# Antibody Fv mutations against a peptidase inhibitor I78 family protein

The target is a peptidase inhibitor I78 family protein from Pseudomonadota.

Target sequence: MTRLPIAGTFLLVALSLGACQTGTEQAEAGDPAGACRPESAQALAGRDKVSDDEAKALTGATLVRQLKPGDAATADYRRERVTIETDPTTGKIVRASCG

Starting Fv, numbered sequentially along each chain: VH: QVQLVQSGAEVKKPGSSVKVSCKASGGSLRYHFISWVRQAPGQGLEWMGWIFPPYGSTNYAQKFQGRVIITADESSNTAYMELNSLKSEDTAVYYCAKIKITVDEETGIIYLIALSIWGQGTMVTVSS VL: DIVLTQTPLSLPVSLGDQASISCRSSQSLLDSNGEQQLHWYLQKPGQSPKLLIYKVSNRASGVPDRFSGSGSGTDFTLKISRVEAEDLGVYFCSQNRSYFPITFGAGTKLELK

A model of the two together, with the target as the first chain:
């Protein structure tokens, strides 16, 4: 039995060297923090309606809320969600944002 | 209690840009949604957008999409609204305001309610 | 976008009068949680707006109980039981039923006869 537990070694290195700090620094410097990227979400405005899978791929969100004008939704914010409002008459995204 | 103090009045030419600041005191800006609302002379209120500083998340009214940039600088505890390509119709008082929220502590979901705290307003005049 | 229509646009009163201001929404403001994100603000002359009532009927901190809000769906009302001089100004209703956008009514100017 010659396999060493890799998880223990990684955990110790992460704690002692601030590996999480390096990843956090890169995310804050290059990409918005969190699962949904705000600039990617806002770039959806004016495009044709996208599928949930495409919205996740484009924005990094893991949860998608698709709305039509007039839909009864809650005024809430979730960091992992992209909210997309599409005009069903034109098929165009009116607005989109993280939350 | 958080208080919001805005930068002073500005006079601008058409085609230029303006950047209005909103400094928070009595608490950190970091955990507050900050909205911008404008009011043309003798007119009503018009919401422009908001920012949630921890995630850099912004939301803009469709009318201002592409012309407005809302930012926050946590080190100075200040939010900013920049409006580009100014027109005479942009002459208004610009307000920053904090959104009242509640948080579901089990899920971390944030519920947005009303604009509870308002800055004093910044007059921006656009004239040729 | 949801349009809010306020009536009247000007409401002349005498001090001590009861005042009533209507806000009508182009769409129901009832959200999927059963909440209604309809709010009222007062802007006194030369001042910033201040929150009066949130979620239809909840008074903001420091707001006197002579102010009350009511309504449901598309029709909402702000009442002032006895108008005082400090109540003069422009009243705005506002909504944020969904995540965005926030919209406002055009305002109702409460003024002395």
């Amino acid at each position: 039995m010659t396999r060493l537990p890799i998880a223990g070694t990684f955990l110790l290195v992460a704690l002692s060297l601030g590996a999480c700090q390096t990843g956090t620094e890169q995310a804050e410097a290059g990409d918005p923090a969190g699962a949904c990227r705000p600039e990617s979400a806002q770039a959806l405005a004016g495009r044709d309606k996208v599928s949930d899978d495409e919205a996740k791929a484009l924005t990094g969100a893991t949860l998608v809320r698709q709305l039509k004008p007039g839909d009864a939704a809650t005024a809430d914010y979730r960091r992992e969600r992209v909210t997309i409002e599409t005009d069903p008459t034109t098929g165009k995204i009116v607005r989109a944002s993280c939350g | 209690q958080v208080q919001l103090v805005q930068s002073g009045a500005e006079v601008k030419k058409p085609g230029s840009s303006v950047k209005v600041s909103c400094k928070a005191s009595g608490g950190s800006l970091r955990y507050h949604f900050i909205s911008w609302v404008r009011q043309a002379p003798g007119q009503g209120l018009e919401w422009m957008g908001w920012i949630f500083p921890p995630y850099g998340s912004t939301n803009y009214a469709q009318k201002f999409q592409g012309r407005v940039i809302i930012t926050a600088d946590e080190s100075s505890n200040t939010a900013y609204m920049e409006l580009n390509s100014l027109k005479s119709e942009d002459t208004a008082v610009y307000y920053c305001a904090k959104i009242k929220i509640t948080v579901d502590e089990e899920t971390g979901i944030i519920y947005l309610i009303a604009l509870s705290i308002w800055g004093q307003g910044t007059m921006v005049t656009v004239s040729s | 976008d949801i349009v809010l229509t306020q009536t009247p646009l000007s409401l002349p009163v005498s001090l001590g009068d009861q005042a009533s201001i209507s806000c009508r929404s182009s769409q129901s403001l009832l959200d999927s949680n059963g909440e209604q994100q309809l709010h009222w603000y007062l802007q006194k002359p030369g001042q910033s707006p201040k929150l009066l009532i949130y979620k239809v009927s909840n008074r903001a901190s420091g707001v006197p109980d002579r102010f009350s809000g009511s309504g449901s769906g598309t029709d909402f009302t702000l009442k002032i039981s006895r108008v005082e001089a400090e109540d003069l100004g422009v009243y705005f209703c506002s909504q944020n039923r969904s995540y965005f956008p926030i919209t406002f009514g055009a305002g109702t100017k409460l003024e002395l006869k």

All structures and binding effects here are computed estimates that only experiments could confirm.

## CDR-H3, CDR-H2 and their light-chain neighbors

The first mutant combines heavy-chain I110W and L112I. Ile110 packs on target Tyr77 and hydrogen-bonds to it backbone to backbone, while Leu112 pairs similarly with target Ala75. Computed binding goes down, so the starting design remains the parent. No reliable pose emerges, but a bulkier or β-branched side chain might disturb this pairing.

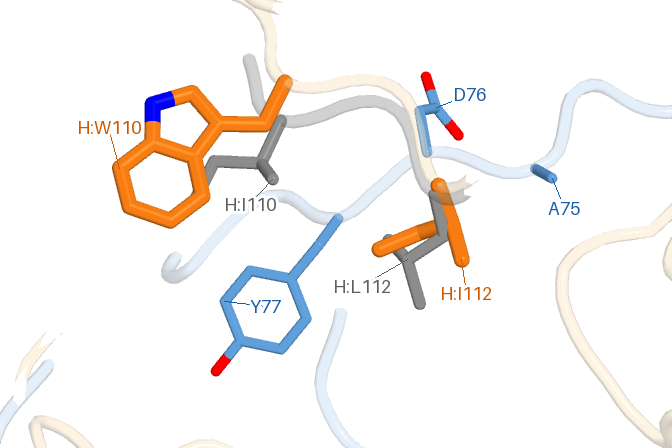
Heavy-chain I110W and L112I overlaid on the parent's pose near target Ala75, Asp76 and Tyr77, with old side chains gray, new ones orange and target residues blue. In every panel, a dashed line is a polar contact in that particular model; the text counts only contacts that most of the models share.

Next come heavy-chain G56N and light-chain Y99F. Gly56 grazes target Pro38, and Tyr99 packs on target Tyr77 and Gly99 while hydrogen-bonding to the Cys98 backbone. This mutant is expected to be a much stronger binder and becomes the parent. Asn56 still only grazes Pro38, while Phe99 lies against target Thr83, Ser97 and Gly99. Losing the hydroxyl may let the ring settle better, though neither mutation is tested alone.

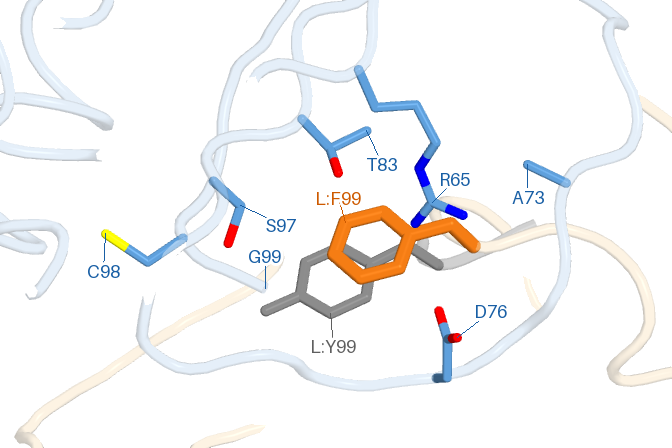
Light-chain Y99F with target residues including Thr83, Ser97, Cys98 and Gly99.

Heavy-chain G108A and light-chain N96K alter residues that lightly touch target Tyr77 and Ala75, respectively. Computed binding drops, and both are discarded. Lys96 packs on Ala75, while Ala108 makes no lasting contact. The loop may need glycine's flexibility, or the lysine's charge may be poorly accommodated.

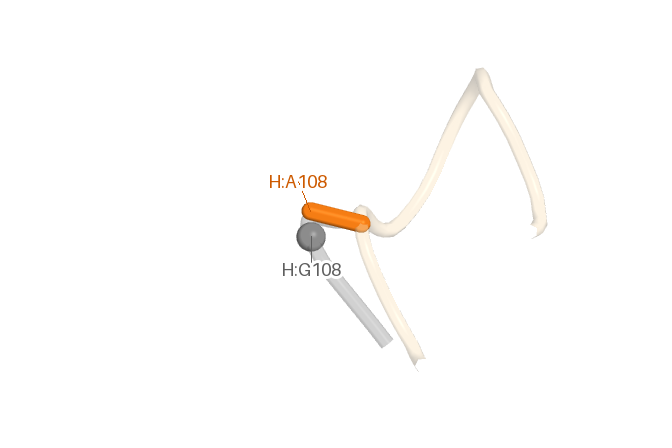
Heavy-chain G108A, with no target residue close enough to draw.

Heavy-chain I110D comes with light-chain F99L, replacing the isoleucine on target Tyr77 and the ring on target Thr83, Ser97 and Gly99. The expected result is a far weaker binder, with no dependable pose. Either mutation could be responsible, since aspartate puts charge against an aromatic ring and leucine offers less flat packing surface.

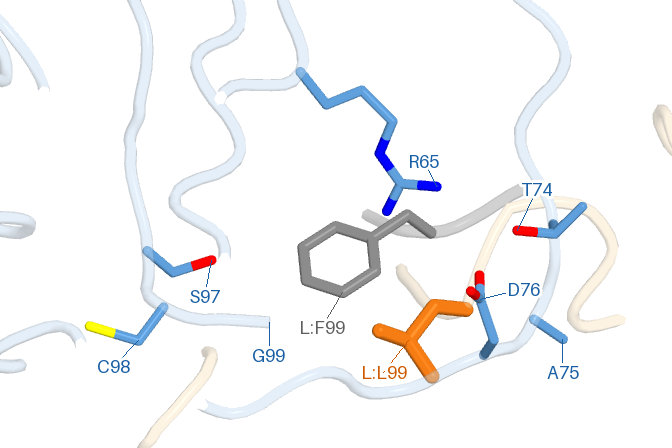
Light-chain F99L near target residues including Arg65, Ser97 and Gly99.

Heavy-chain I110W returns, again changing the contact with target Tyr77, now alongside light-chain P101K, where proline brushes target Arg95. Computed binding falls. Trp110 keeps the Tyr77 contacts and reaches target Pro5. Lys101 forms a salt bridge with target Glu85 but sits near the positive Arg95, and light-chain Phe100 loses its packing on target Glu85 and Ala96. Repulsion and lost packing may outweigh the gains.

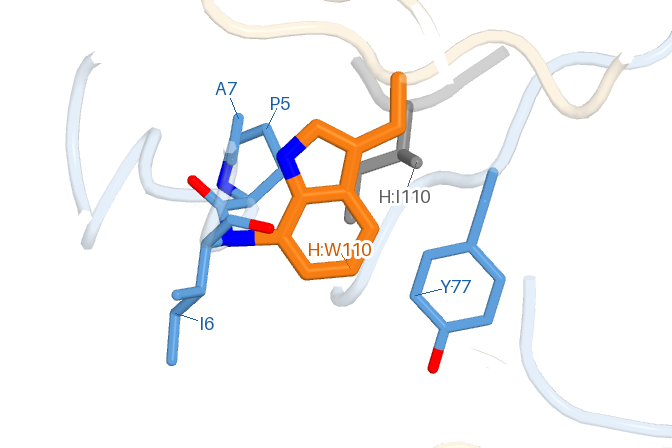
Heavy-chain I110W with target Pro5, Ile6, Ala7 and Tyr77, the parent overlaid on the mutant's pose.

## CDR-L3 and the aromatic contacts

Light-chain S98H replaces a serine hydrogen-bonded to the backbone of target Asp71. Computed binding goes down sharply, so serine stays. His98 keeps that bond, adds one to the target Ala73 backbone and packs on Ala72. These contacts don't explain the loss.

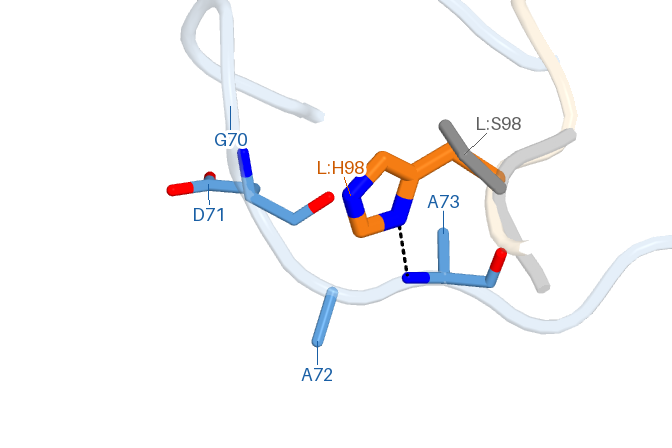
Light-chain S98H beside target Gly70, Asp71, Ala72 and Ala73.

Heavy-chain F33L and light-chain F100V both remove rings. Phe33 packs on target Tyr77, and Phe100 covers target Thr83, Glu85, Arg95, Ala96 and Ser97. This mutant is expected to be a much weaker binder. Its pose is uncertain, but smaller side chains probably leave one or both surfaces poorly covered.

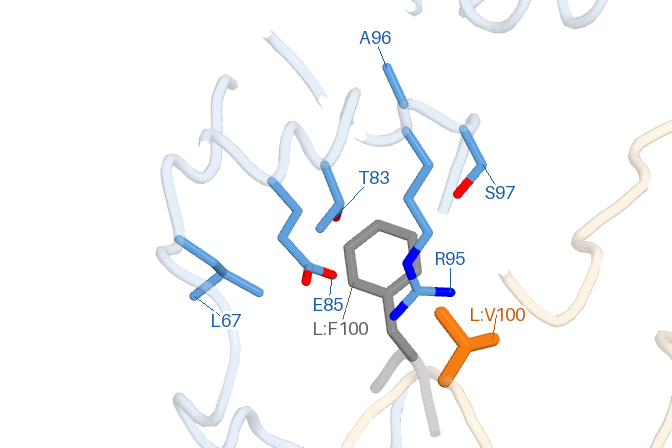
Light-chain F100V with target Leu67, Thr83, Glu85, Arg95, Ala96 and Ser97.

Light-chain P101G changes the proline that brushes target Arg95. Computed binding rises greatly, making this the new parent. Gly101 has no stable target contact, but light-chain Asp31 now packs on target Thr74, the Ser32 backbone hydrogen-bonds to Thr74, and Arg97 pairs backbones with target Ala75. Freeing the backbone from proline's ring plausibly lets the light-chain loops seat better.

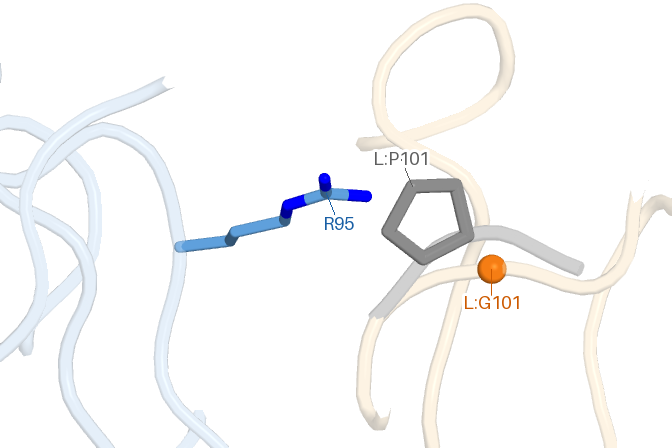
Light-chain P101G with target Arg95.

## The rim near target Pro38, Thr74 and Ala75

Heavy-chain N56V and light-chain N96I replace asparagines that skim target Pro38 and Ala75, respectively. The pair is expected to be a weaker binder and is dropped. Both contacts remain marginal, and heavy-chain Leu112 stops packing on target Asp76. The added hydrophobic surface seems to find little to cover.

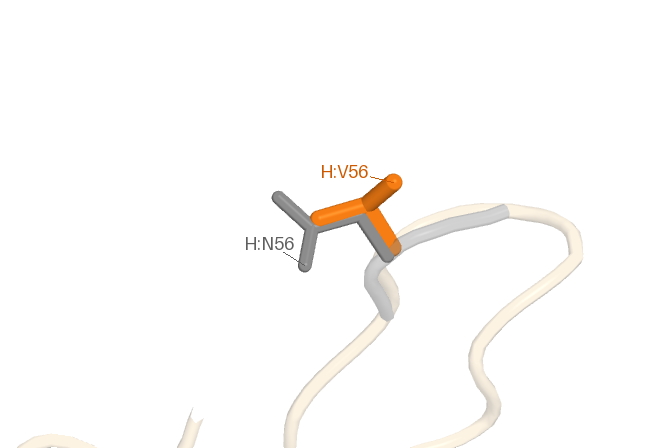
Heavy-chain N56V, with no target residue within drawing range.

Light-chain N33T alters a residue just touching target Thr74. Computed binding is essentially unchanged, and the parent stays. Thr33 makes no persistent contact, suggesting that the asparagine's touch contributes little.

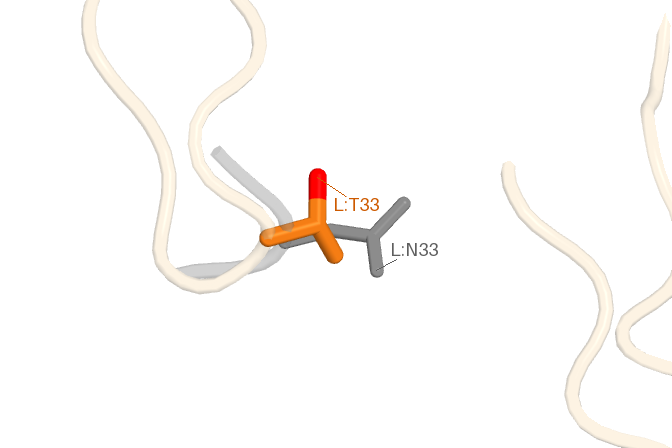
Light-chain N33T, with the parent overlaid on the mutant's pose and no target residue near enough to draw.

Heavy-chain N56S revisits the position skimming target Pro38. Computed binding holds about level, so Asn56 is kept. Heavy-chain Asn59 gains a hydrogen bond to target Ser97, while heavy-chain Ser57 loses its packing on Pro38. Asparagine itself appears unnecessary at 56.

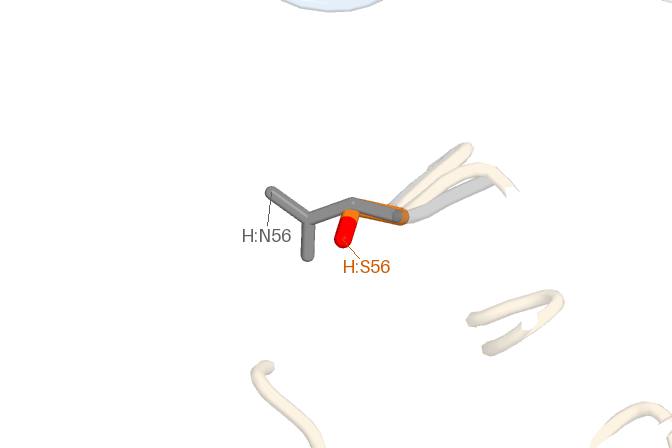
Heavy-chain N56S, with no target residue close enough to show.

## CDR-L3 against the target's loop and strands

Light-chain R97F and F99Q come together. Arg97 packs on target Ala72 and hydrogen-bonds to the backbones of Ala72, Ala73 and Ala75. Phe99 pairs backbones with target Ala73 and packs on Ala73, Ala75, Thr83, Ser97 and Gly99. Computed binding falls steeply. The pose shifts: Phe97 rests on target Asp71 and Ala72, Gln99 hydrogen-bonds to target Arg65, Thr83, Ser97 and Cys98, and heavy-chain Thr58 loses its bonds to target Gln42 and Ser97. The new polar contacts apparently cannot replace the lost packing and backbone pairing.

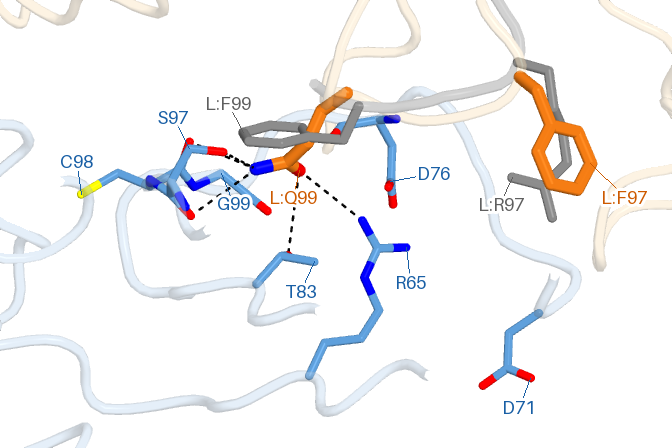
Light-chain F99Q and R97F with target residues including Arg65, Asp71, Thr83 and Ser97, the parent overlaid on the mutant's pose.

Another mutant pairs heavy-chain L112F with light-chain F100M. Leu112 packs on target Ala75 and Asp76, and Phe100 spans target Leu67, Thr83, Glu85, Arg95 and Ala96. A weaker binder is expected. Phe112 keeps the backbone bond to Ala75 but trades Asp76 for Tyr77, and Met100 retains only Glu85 and Arg95. Methionine's narrower coverage is a plausible cause, though either mutation could contribute.

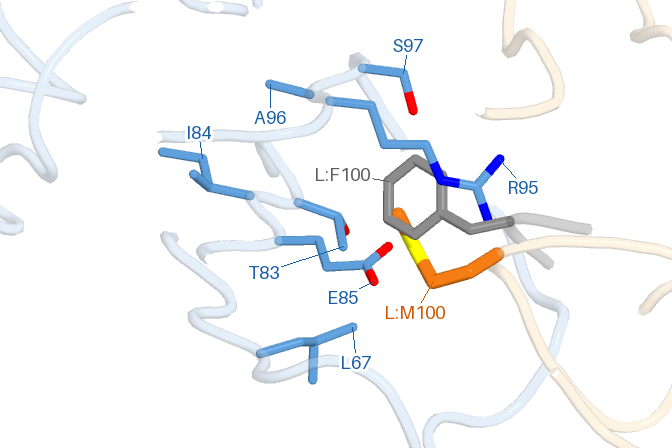
Light-chain F100M with target residues including Leu67, Thr83, Glu85 and Arg95.

Light-chain N96V changes the asparagine skimming target Ala75. Computed binding hardly moves, and the parent is retained. Valine also just skims Ala75. Heavy-chain Leu112 again loses target Asp76, so that loss alone probably doesn't explain the N56V/N96I result.

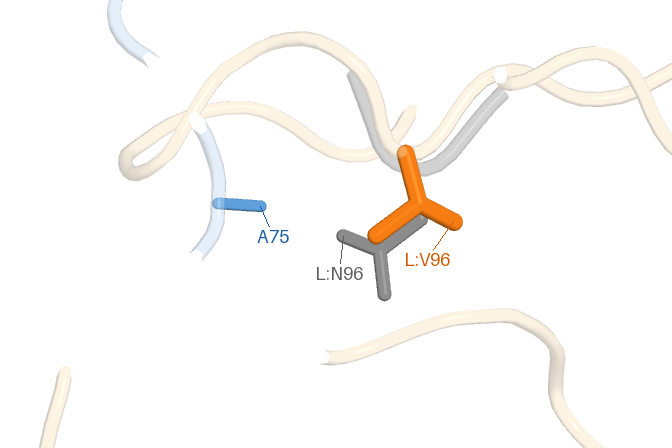
Light-chain N96V beside target Ala75.

Light-chain R97V and I102N replace the arginine bonded along target Ala72, Ala73 and Ala75 and an isoleucine with no regular target contact. Computed binding declines. Val97 packs on Ala72 and pairs backbones with Ala73 instead of Ala75, and light-chain Ser32 loses its backbone bond to target Thr74. Valine cannot supply arginine's side-chain hydrogen bonds, although Asn102, still off the target, could also unsettle the loop.

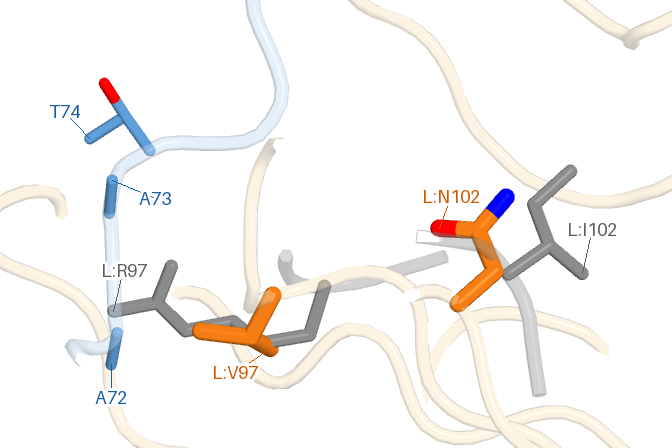
Light-chain R97V and I102N with target Ala72, Ala73 and Thr74.

Light-chain N96H comes with S98H. In this parent, Asn96 grazes target Ala75, and Ser98 grazes target Ala73 and Ala75. The mutant is expected to be a stronger binder and is kept. His96 packs on Ala75, while His98 packs on Ala73 and hydrogen-bonds to the target Asp71 backbone. Since S98H alone was strongly unfavorable earlier, Gly101 or His96 may help accommodate it, or His96 may supply the gain itself.

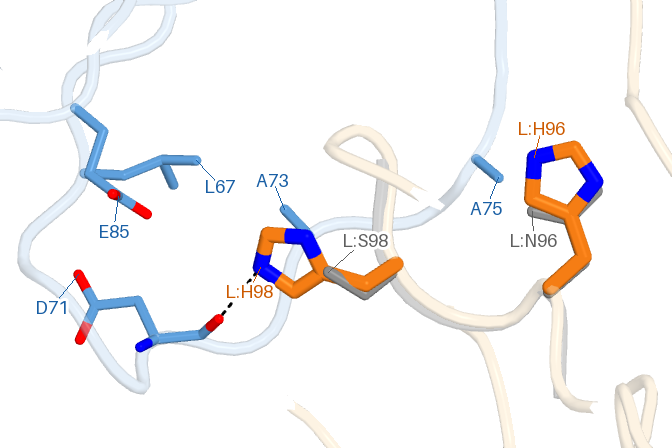
Light-chain S98H and N96H with target Leu67, Asp71, Ala73, Ala75 and Glu85.

## What this target wants

The best design carries heavy-chain G56N and light-chain N96H, S98H, Y99F and P101G. It has a confidently modelled interface and is expected to be a far stronger binder than the starting Fv.

Final sequence: VH: QVQLVQSGAEVKKPGSSVKVSCKASGGSLRYHFISWVRQAPGQGLEWMGWIFPPYNSTNYAQKFQGRVIITADESSNTAYMELNSLKSEDTAVYYCAKIKITVDEETGIIYLIALSIWGQGTMVTVSS VL: DIVLTQTPLSLPVSLGDQASISCRSSQSLLDSNGEQQLHWYLQKPGQSPKLLIYKVSNRASGVPDRFSGSGSGTDFTLKISRVEAEDLGVYFCSQHRHFFGITFGAGTKLELK

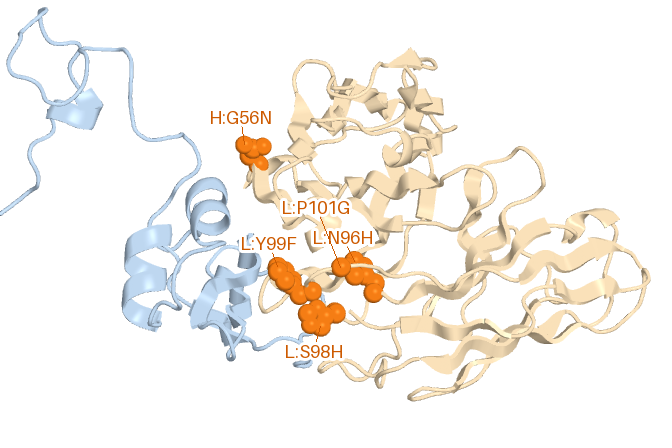
The final complex, with the target pale blue, the binder pale orange and mutated side chains as orange spheres.

On the heavy chain, the predictions favor enclosing target Tyr77 with aromatic Phe33, Trp50 and Tyr55, aliphatic Ile110 and a hydrogen bond from Ser57. Ile110 and Leu112 pair with the target's loop backbone, and Thr58 hydrogen-bonds to target Gln42.

On the light chain, they favor phenylalanines at 99 and 100 over the target's strands, Arg97 along its Ala72 to Ala75 loop, and flexible glycine at 101. Histidines at 96 and 98 are favored as a pair with Gly101 present. Heavy-chain 56 and light-chain 33 tolerate the small polar swaps tried.

The predictions argue against removing those phenylalanine rings, replacing light-chain Arg97 with a hydrophobic residue, placing lysine beside target Arg95, or putting bulk or charge at heavy-chain 110, though these warnings all come from paired mutations. Extra contacts alone do not guarantee better computed binding, and a mutation's effect may depend on the loop around it.